The target is cytochrome B562 from Pasteurellaceae.

Target sequence: MTFSKSWKTGLFAVLAIAALSSGAATANLKDEMRTIASNATTALKTDSAPTFVAALQNLSNAAEQAKQFLPYSLHDQAKDSAAVLDYQSGLQQLIDVSAESITLAEQGDLAQAKKHAEKLIELRDAFHKKYK

Starting minibinder sequence: SFLKRIIIRLIRRTDRMIQRRQKRHRNLLQKINTAAAAAGLTGPVKGLVKALNEINSKIMDTLQAIVRFLQRLLRALS

Predicted structure:
Amino acid sequence: MTFSKSWKTGLFAVLAIAALSSGAATANLKDEMRTIASNATTALKTDSAPTFVAALQNLSNAAEQAKQFLPYSLHDQAKDSAAVLDYQSGLQQLIDVSAESITLAEQGDLAQAKKHAEKLIELRDAFHKKYK
Amino acid sequence: SFLKRIIIRLIRRTDRMIQRRQKRHRNLLQKINTAAAAAGLTGPVKGLVKALNEINSKIMDTLQAIVRFLQRLLRALS
């Protein structure tokens, strides 16, 4: 009798499916979080308003795209669950602060824009810690 | 088990396609945003950036749906 091989094969397939189902979403989320951090750093370091604006637009695009890549810890949650809504809200805060900071820079106030953009580091780090 | 292995391989291949396409999309938008900001054309370019993001999101939704379908098939064979 070889029934134990069938059971072990089924278990391996289930574990492989679980690992595969989180792979692309987790990898893409990590890449977007890295992009957010890099562009926040660029925005805070630069003395160029065009460079500041481009960096925060890249950050905002990365945050918007990250909304599609739920981490494995949220895979089995309903779309309207508190955890999924908090995930979406954290990314939206990054988008909103970026837009506000861009507006300040386009009005000619790069110093104030950079001061406002400092929130992006705090928001990104808190989000990354919660959903890594 | 032969069929299961094919499905697993297809899932992995599709996951890599998703990752590569998202990286290419991000790189393209970074180039566009940099050029637009340098040229003072950020406002006019907003529509193009939005359209490219919407197109990419639809492609990614389709690819992720393919992966979810393949995962359901694999579970059904388990």

All structures and outcomes described here are computational predictions, assessed at the binding interface rather than measured.

## Candidate 1: Met60Gln

Met60Gln gives a large predicted loss against the starting design, which remains the current lead. Binder Met60, in helix 2, only grazes target Gln68, yet the glutamine variant cannot be placed reliably on the target. So light a contact does not explain the result; the nonpolar methionine may support the binder's own packing.

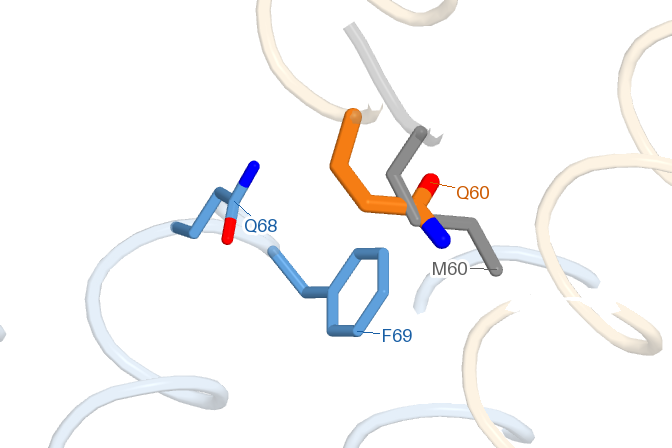
Binder Met60Gln beside target Gln68 and Phe69, with the old side chain in gray, the new one in orange and target residues in blue. Only one of the repeated predictions is pictured each time, with dashes for its possible hydrogen bonds; the text counts only contacts that most of the models share.

## Candidate 2: Asp15Tyr and Asp61Asn

With Asp15Tyr and Asp61Asn together, the design is predicted to bind worse. In the current lead, Asp15 in helix 1 rests against target Ala24, and Asp61 in helix 2 hydrogen-bonds to target Gln68. The candidate has no well-defined binding mode. Both mutations remove a negative charge and one adds a bulky ring, but their effects cannot be separated here.

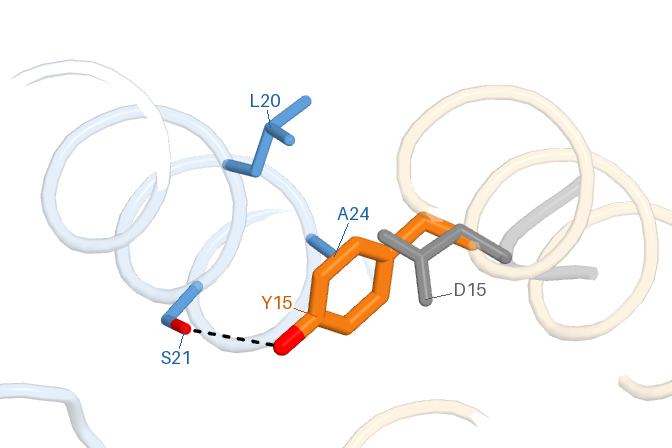
Binder Asp15Tyr with target Leu20, Ser21 and Ala24.

## Candidate 3: Gln22Leu

The predicted effect of Gln22Leu is strongly negative. Binder Gln22, in helix 1, lies against target Asn28 and Phe69 and hydrogen-bonds to target Glu32 and Gln65, linking distant stretches of the target chain. A leucine side chain cannot form these bonds, which probably explains why the binder's placement becomes uncertain.

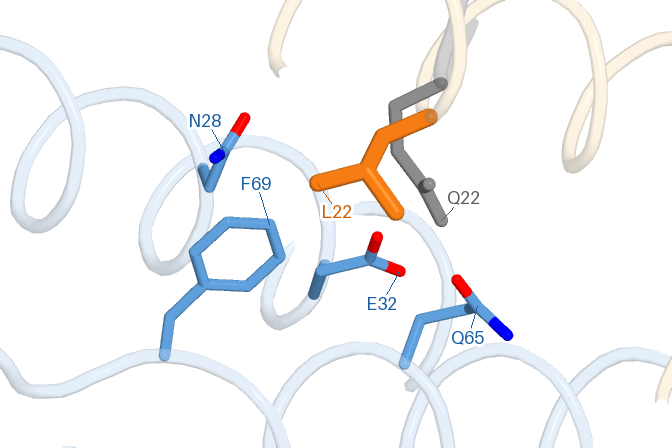
Binder Gln22Leu among target Asn28, Glu32, Gln65 and Phe69.

## Candidate 4: Ser78Gln

Ser78Gln is predicted to be about neutral and is not kept. The binder's terminal serine brushes target Ala13, and glutamine reaches target Gly10 and Ala13 just as lightly. The binder shifts, bringing its Met60 against target Phe69, without a net benefit. The chain end appears to contribute little.

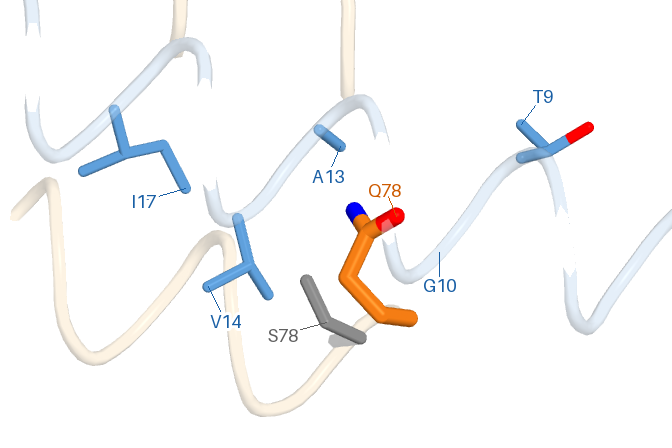
Binder Ser78Gln near target Gly10, Ala13 and Ile17.

## Candidate 5: Gln64Asn

Gln64Asn produces a large predicted loss. Binder Gln64, in helix 2, makes only marginal contact with target Gln68 and Phe69, and with asparagine no dependable complex emerges. The amide is retained on a side chain one methylene shorter, suggesting that reach matters, although asparagine's lower helix propensity may also contribute.

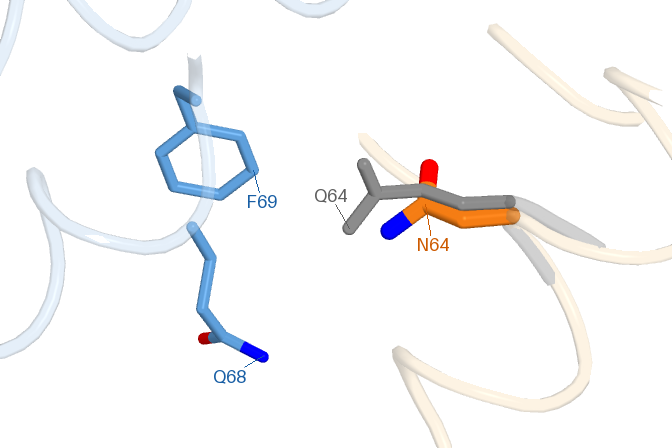
Binder Gln64Asn, overlaid on the earlier design's pose, with target Gln68 and Phe69.

## Candidate 6: Ser57Glu

The Ser57Glu candidate is predicted to bind far worse. Binder Ser57, in helix 2, engages target Gln68 through hydrogen bonding that involves both backbone and side-chain atoms. Glutamate leaves the binding mode unresolved, perhaps because a longer, charged side chain fits poorly where the chains approach closely.

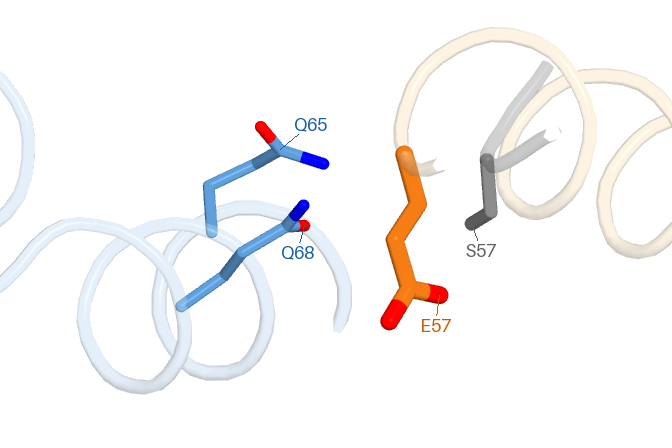
Binder Ser57Glu with target Gln65 and Gln68.

## Candidate 7: Arg26Tyr

Arg26Tyr has a strongly negative predicted effect. Binder Arg26, in helix 1, forms a salt bridge with target Glu32 and both hydrogen-bonds to and leans against target Thr35. The tyrosine variant has no reliable placement. A rigid, neutral ring probably cannot replace a flexible, positive side chain opposite the target's carboxylate.

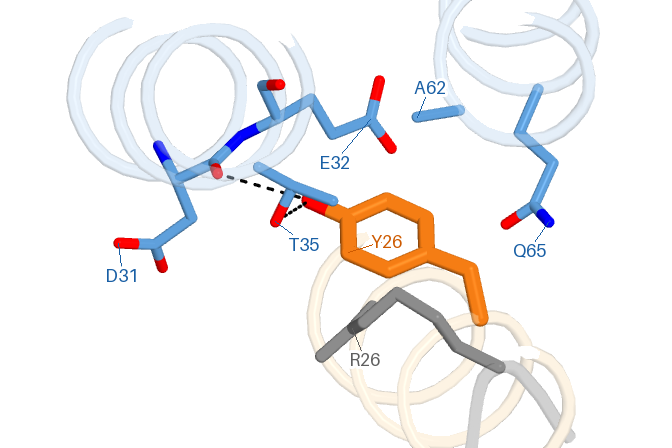
Binder Arg26Tyr near target Asp31, Glu32 and Thr35.

## Candidate 8: Gln19Glu

Gln19Glu gives a predicted gain and is carried forward as the current lead. Binder Gln19, in helix 1, contacts target Ala24, whereas glutamate contacts both Ala24 and Ala27. The binder shifts, so that its Met60 meets target Phe69 while its Gln71 leaves target Ile17 and Ser21. Alanines offer no charge partner, so the benefit may come from the altered seating.

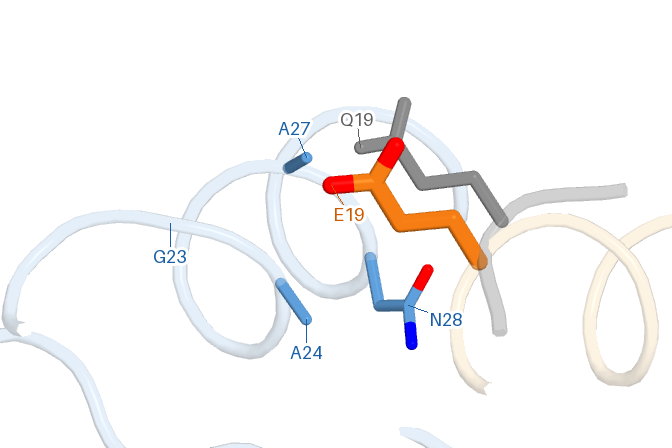
Binder Gln19Glu with target Gly23, Ala24, Ala27 and Asn28.

## Candidate 9: Ala37Leu

Adding Ala37Leu to the current lead causes a large predicted loss. Binder Ala37, late in helix 1, sits against target Pro50 and Ala54. Leucine is also nonpolar, but the modelled complex becomes uncertain. Its branched side chain may be the wrong shape for a site that suits a methyl group.

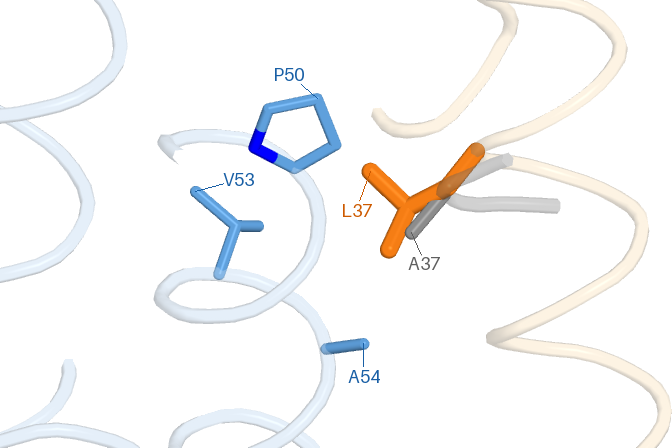
Binder Ala37Leu beside target Pro50, Val53 and Ala54.

## Candidate 10: Leu29Pro

For Leu29Pro, the predicted effect is strongly negative. Binder Leu29 rests on target Asn61, and the proline variant finds no convincing bound position. Proline lacks the backbone NH needed for helical hydrogen bonding, so it probably distorts helix 1 between the binder's interface residues Arg26 and Asn33.

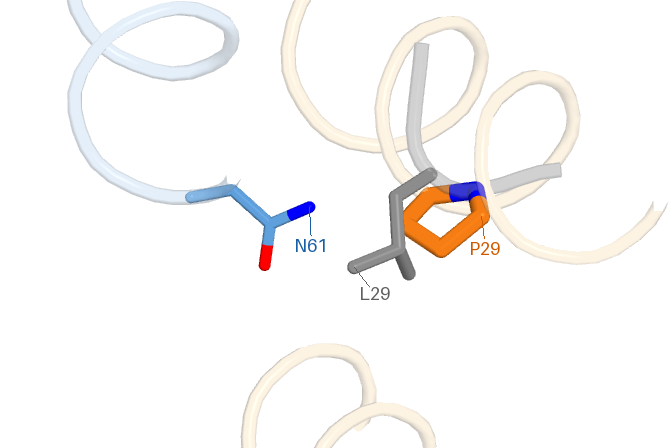
Binder Leu29Pro, overlaid on the earlier design's pose, with target Asn61.

## Candidate 11: Glu19Leu and Ala37Tyr

Combining Glu19Leu with Ala37Tyr leads to a predicted loss. Binder Leu19 keeps contact with target Ala24 but loses Ala27. Binder Tyr37 keeps target Ala54 and exchanges Pro50 for Val53 and Gln57, while binder Met60 gains contact with target Gln68. Neither mutation can be blamed alone. Because tyrosine is accommodated in this model, size is unlikely to be the whole explanation for the Ala37Leu result.

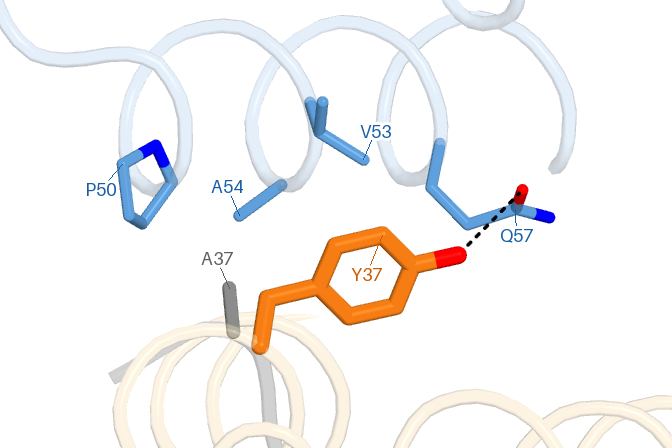
Binder Ala37Tyr with target Pro50, Val53, Ala54 and Gln57.

## Candidate 12: Leu29Ile

The Leu29Ile candidate is predicted to bind better and becomes the current lead, retaining Gln19Glu. Both side chains lie against target Asn61, so the contacts do not explain the difference. Isoleucine branches closer to the backbone and may fit this surface more snugly.

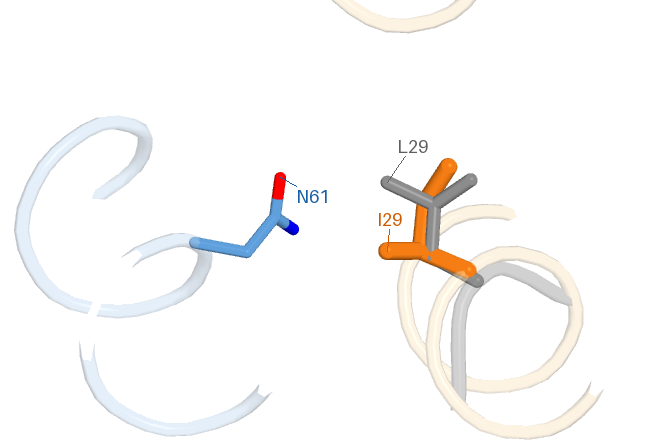
Binder Leu29Ile beside target Asn61.

## Candidate 13: Asp15Phe

Asp15Phe has a negative predicted effect. Binder Asp15 contacts target Ala24, and phenylalanine extends that contact to target Leu20, so added nonpolar contact is not sufficient for a gain. Aspartate's charge or small size may be preferable, a reading also consistent with the earlier candidate containing Asp15Tyr.

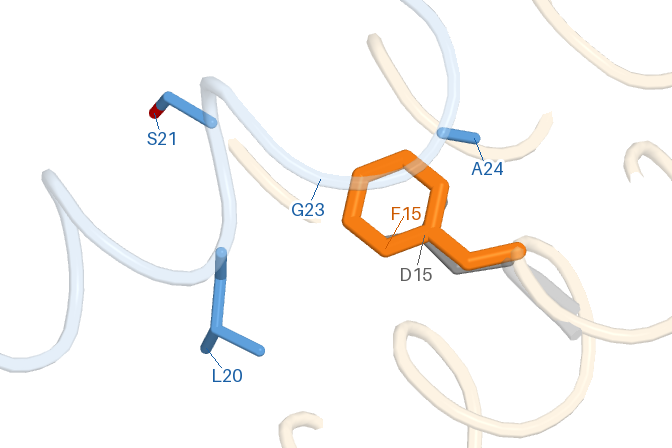
Binder Asp15Phe near target Leu20, Ser21, Gly23 and Ala24.

## Candidate 14: Lys4Asn and Gln64Phe

Together, Lys4Asn and Gln64Phe yield a predicted gain, and both join the current lead. Binder Lys4, in helix 1, only skims target Thr9, and asparagine has no persistent target contact. At binder position 64, marginal contacts with target Gln68 and Phe69 give way to packing against target Ala25 and Phe69. Hydrogen bonds also appear from binder Thr42 to target Glu106 and from binder Asn53 to target Gln65.

An aromatic ring reaching a nonpolar patch is a plausible source of the gain, and would fit the predicted loss on shortening this side chain. However, no candidate isolates either mutation.

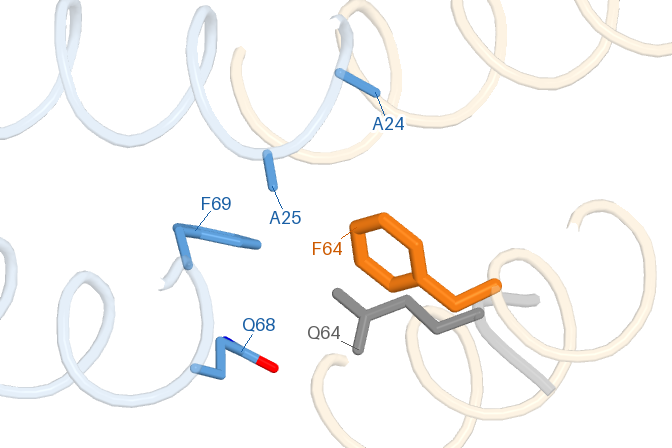
Binder Gln64Phe with target Ala24, Ala25, Gln68 and Phe69.

## Candidate 15: Asn33Asp

With Asn33Asp, the design is predicted to bind far worse. Binder Asn33, in helix 1, lies against target Gln57 and hydrogen-bonds to target Asn58. Aspartate has nearly the same shape, yet gives no trustworthy complex. Losing the amide's hydrogen-bond donor, or partly burying a charge, is a likely cause.

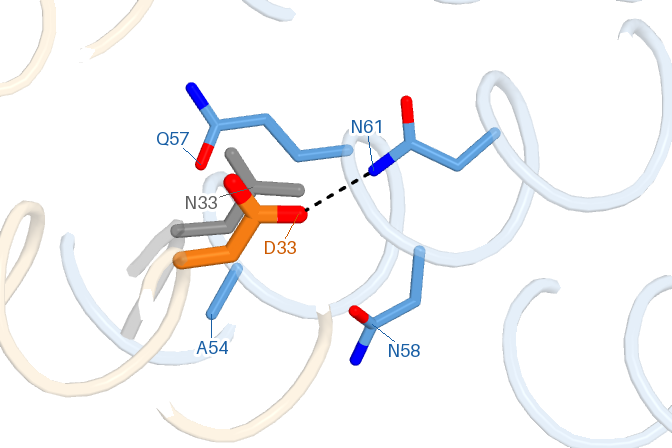
Binder Asn33Asp among target Ala54, Gln57, Asn58 and Asn61.

## Candidate 16: Gln30Glu

Gln30Glu leaves predicted binding essentially unchanged and is not adopted. Either side chain at this helix 1 position contacts target Asn58, and binder Val67 gains contact with target Ser21. Unlike binder Asn33, Gln30 makes no hydrogen bond to the target, which may be why it tolerates the change from amide to acid.

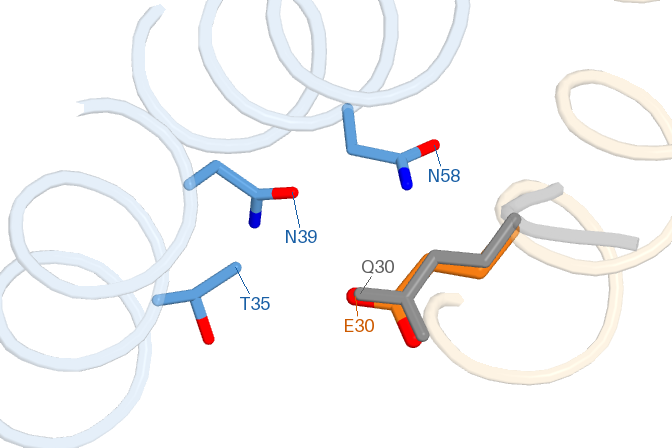
Binder Gln30Glu with target Thr35, Asn39 and Asn58.

## Candidate 17: Arg26Asn

Arg26Asn brings a large predicted loss. Asparagine hydrogen-bonds to target Glu32, but the salt bridge and the contacts with target Thr35 disappear. Added packing of binder Met60 against target Phe69 does not compensate. Taken with Arg26Tyr, this suggests that the position needs arginine's combination of charge and reach.

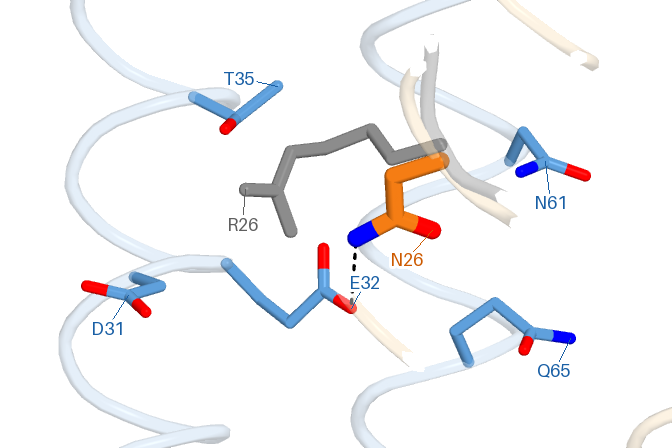
Binder Arg26Asn near target Asp31, Glu32 and Thr35.

## Candidate 18: Asn53Arg

The predicted effect of Asn53Arg is negative. Binder Asn53, in helix 2, hydrogen-bonds to target Asn61 and Gln65. Arginine keeps the bond to Asn61 but only rests against target Glu64 and Gln65. Elsewhere, binder His25 gains contact with target Gln65, and binder Ser57 and Asp61 gain hydrogen bonds to target Gln68. Despite these additions, the compact amide appears better suited to bridging the target's neighboring amides.

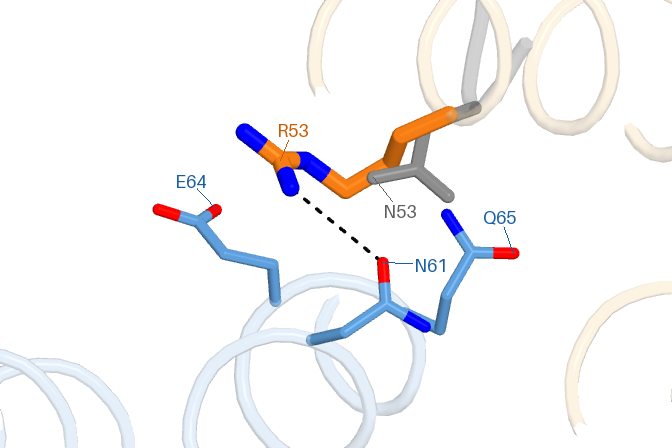
Binder Asn53Arg with target Asn61, Glu64 and Gln65.

## Final design and target preferences

The best design in the series is candidate 14, which carries Lys4Asn, Gln19Glu, Leu29Ile and Gln64Phe and is predicted to bind far better than the starting design.

Final sequence: SFLNRIIIRLIRRTDRMIERRQKRHRNLIQKINTAAAAAGLTGPVKGLVKALNEINSKIMDTLFAIVRFLQRLLRALS

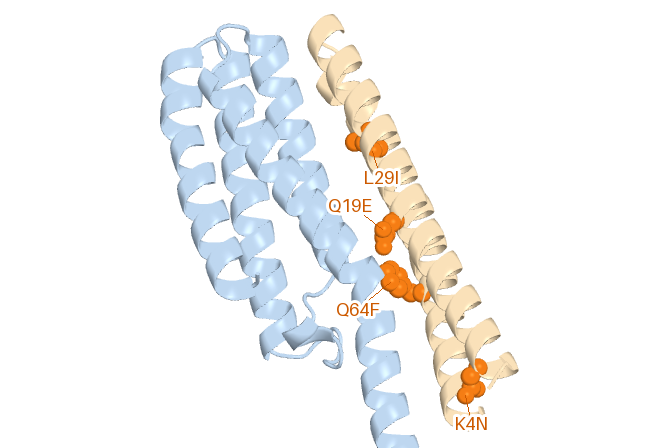
The whole final complex, with the target in pale blue, the binder in pale orange and side chains that differ from the start as orange spheres.

The predictions favor a binder with closely matched polar groups at the center of the interface. On helix 1, these are an amide at position 22 for target Glu32 and Gln65, arginine at 26 for target Glu32 and Thr35, and a neutral amide at 33 for target Asn58. On helix 2, Asn53 bridges target Asn61 and Gln65. Binder Asn56 and Thr42 add hydrogen bonds to target Gln65 and Glu106, respectively, though neither is varied here.

Around this center, the favored binder residues are glutamate at 19 against target Ala24 and Ala27, isoleucine at 29 against target Asn61, and alanine at 37 against target Pro50, Val53 and Ala54. Phenylalanine at 64, assessed only alongside Lys4Asn, covers target Ala25 and Phe69. Binder Ile11, Ile18, Gln71 and Leu74, also unvaried, line the target helix from Ile17 to Ala24 in the final model.

The predictions also favor keeping binder Asp15, Ser57 and Met60. They disfavor removing the central hydrogen bonds or salt bridge, introducing an acid at 33 or 57, shortening the side chain at 64, and placing proline at 29, leucine at 37 or an aromatic ring at 15.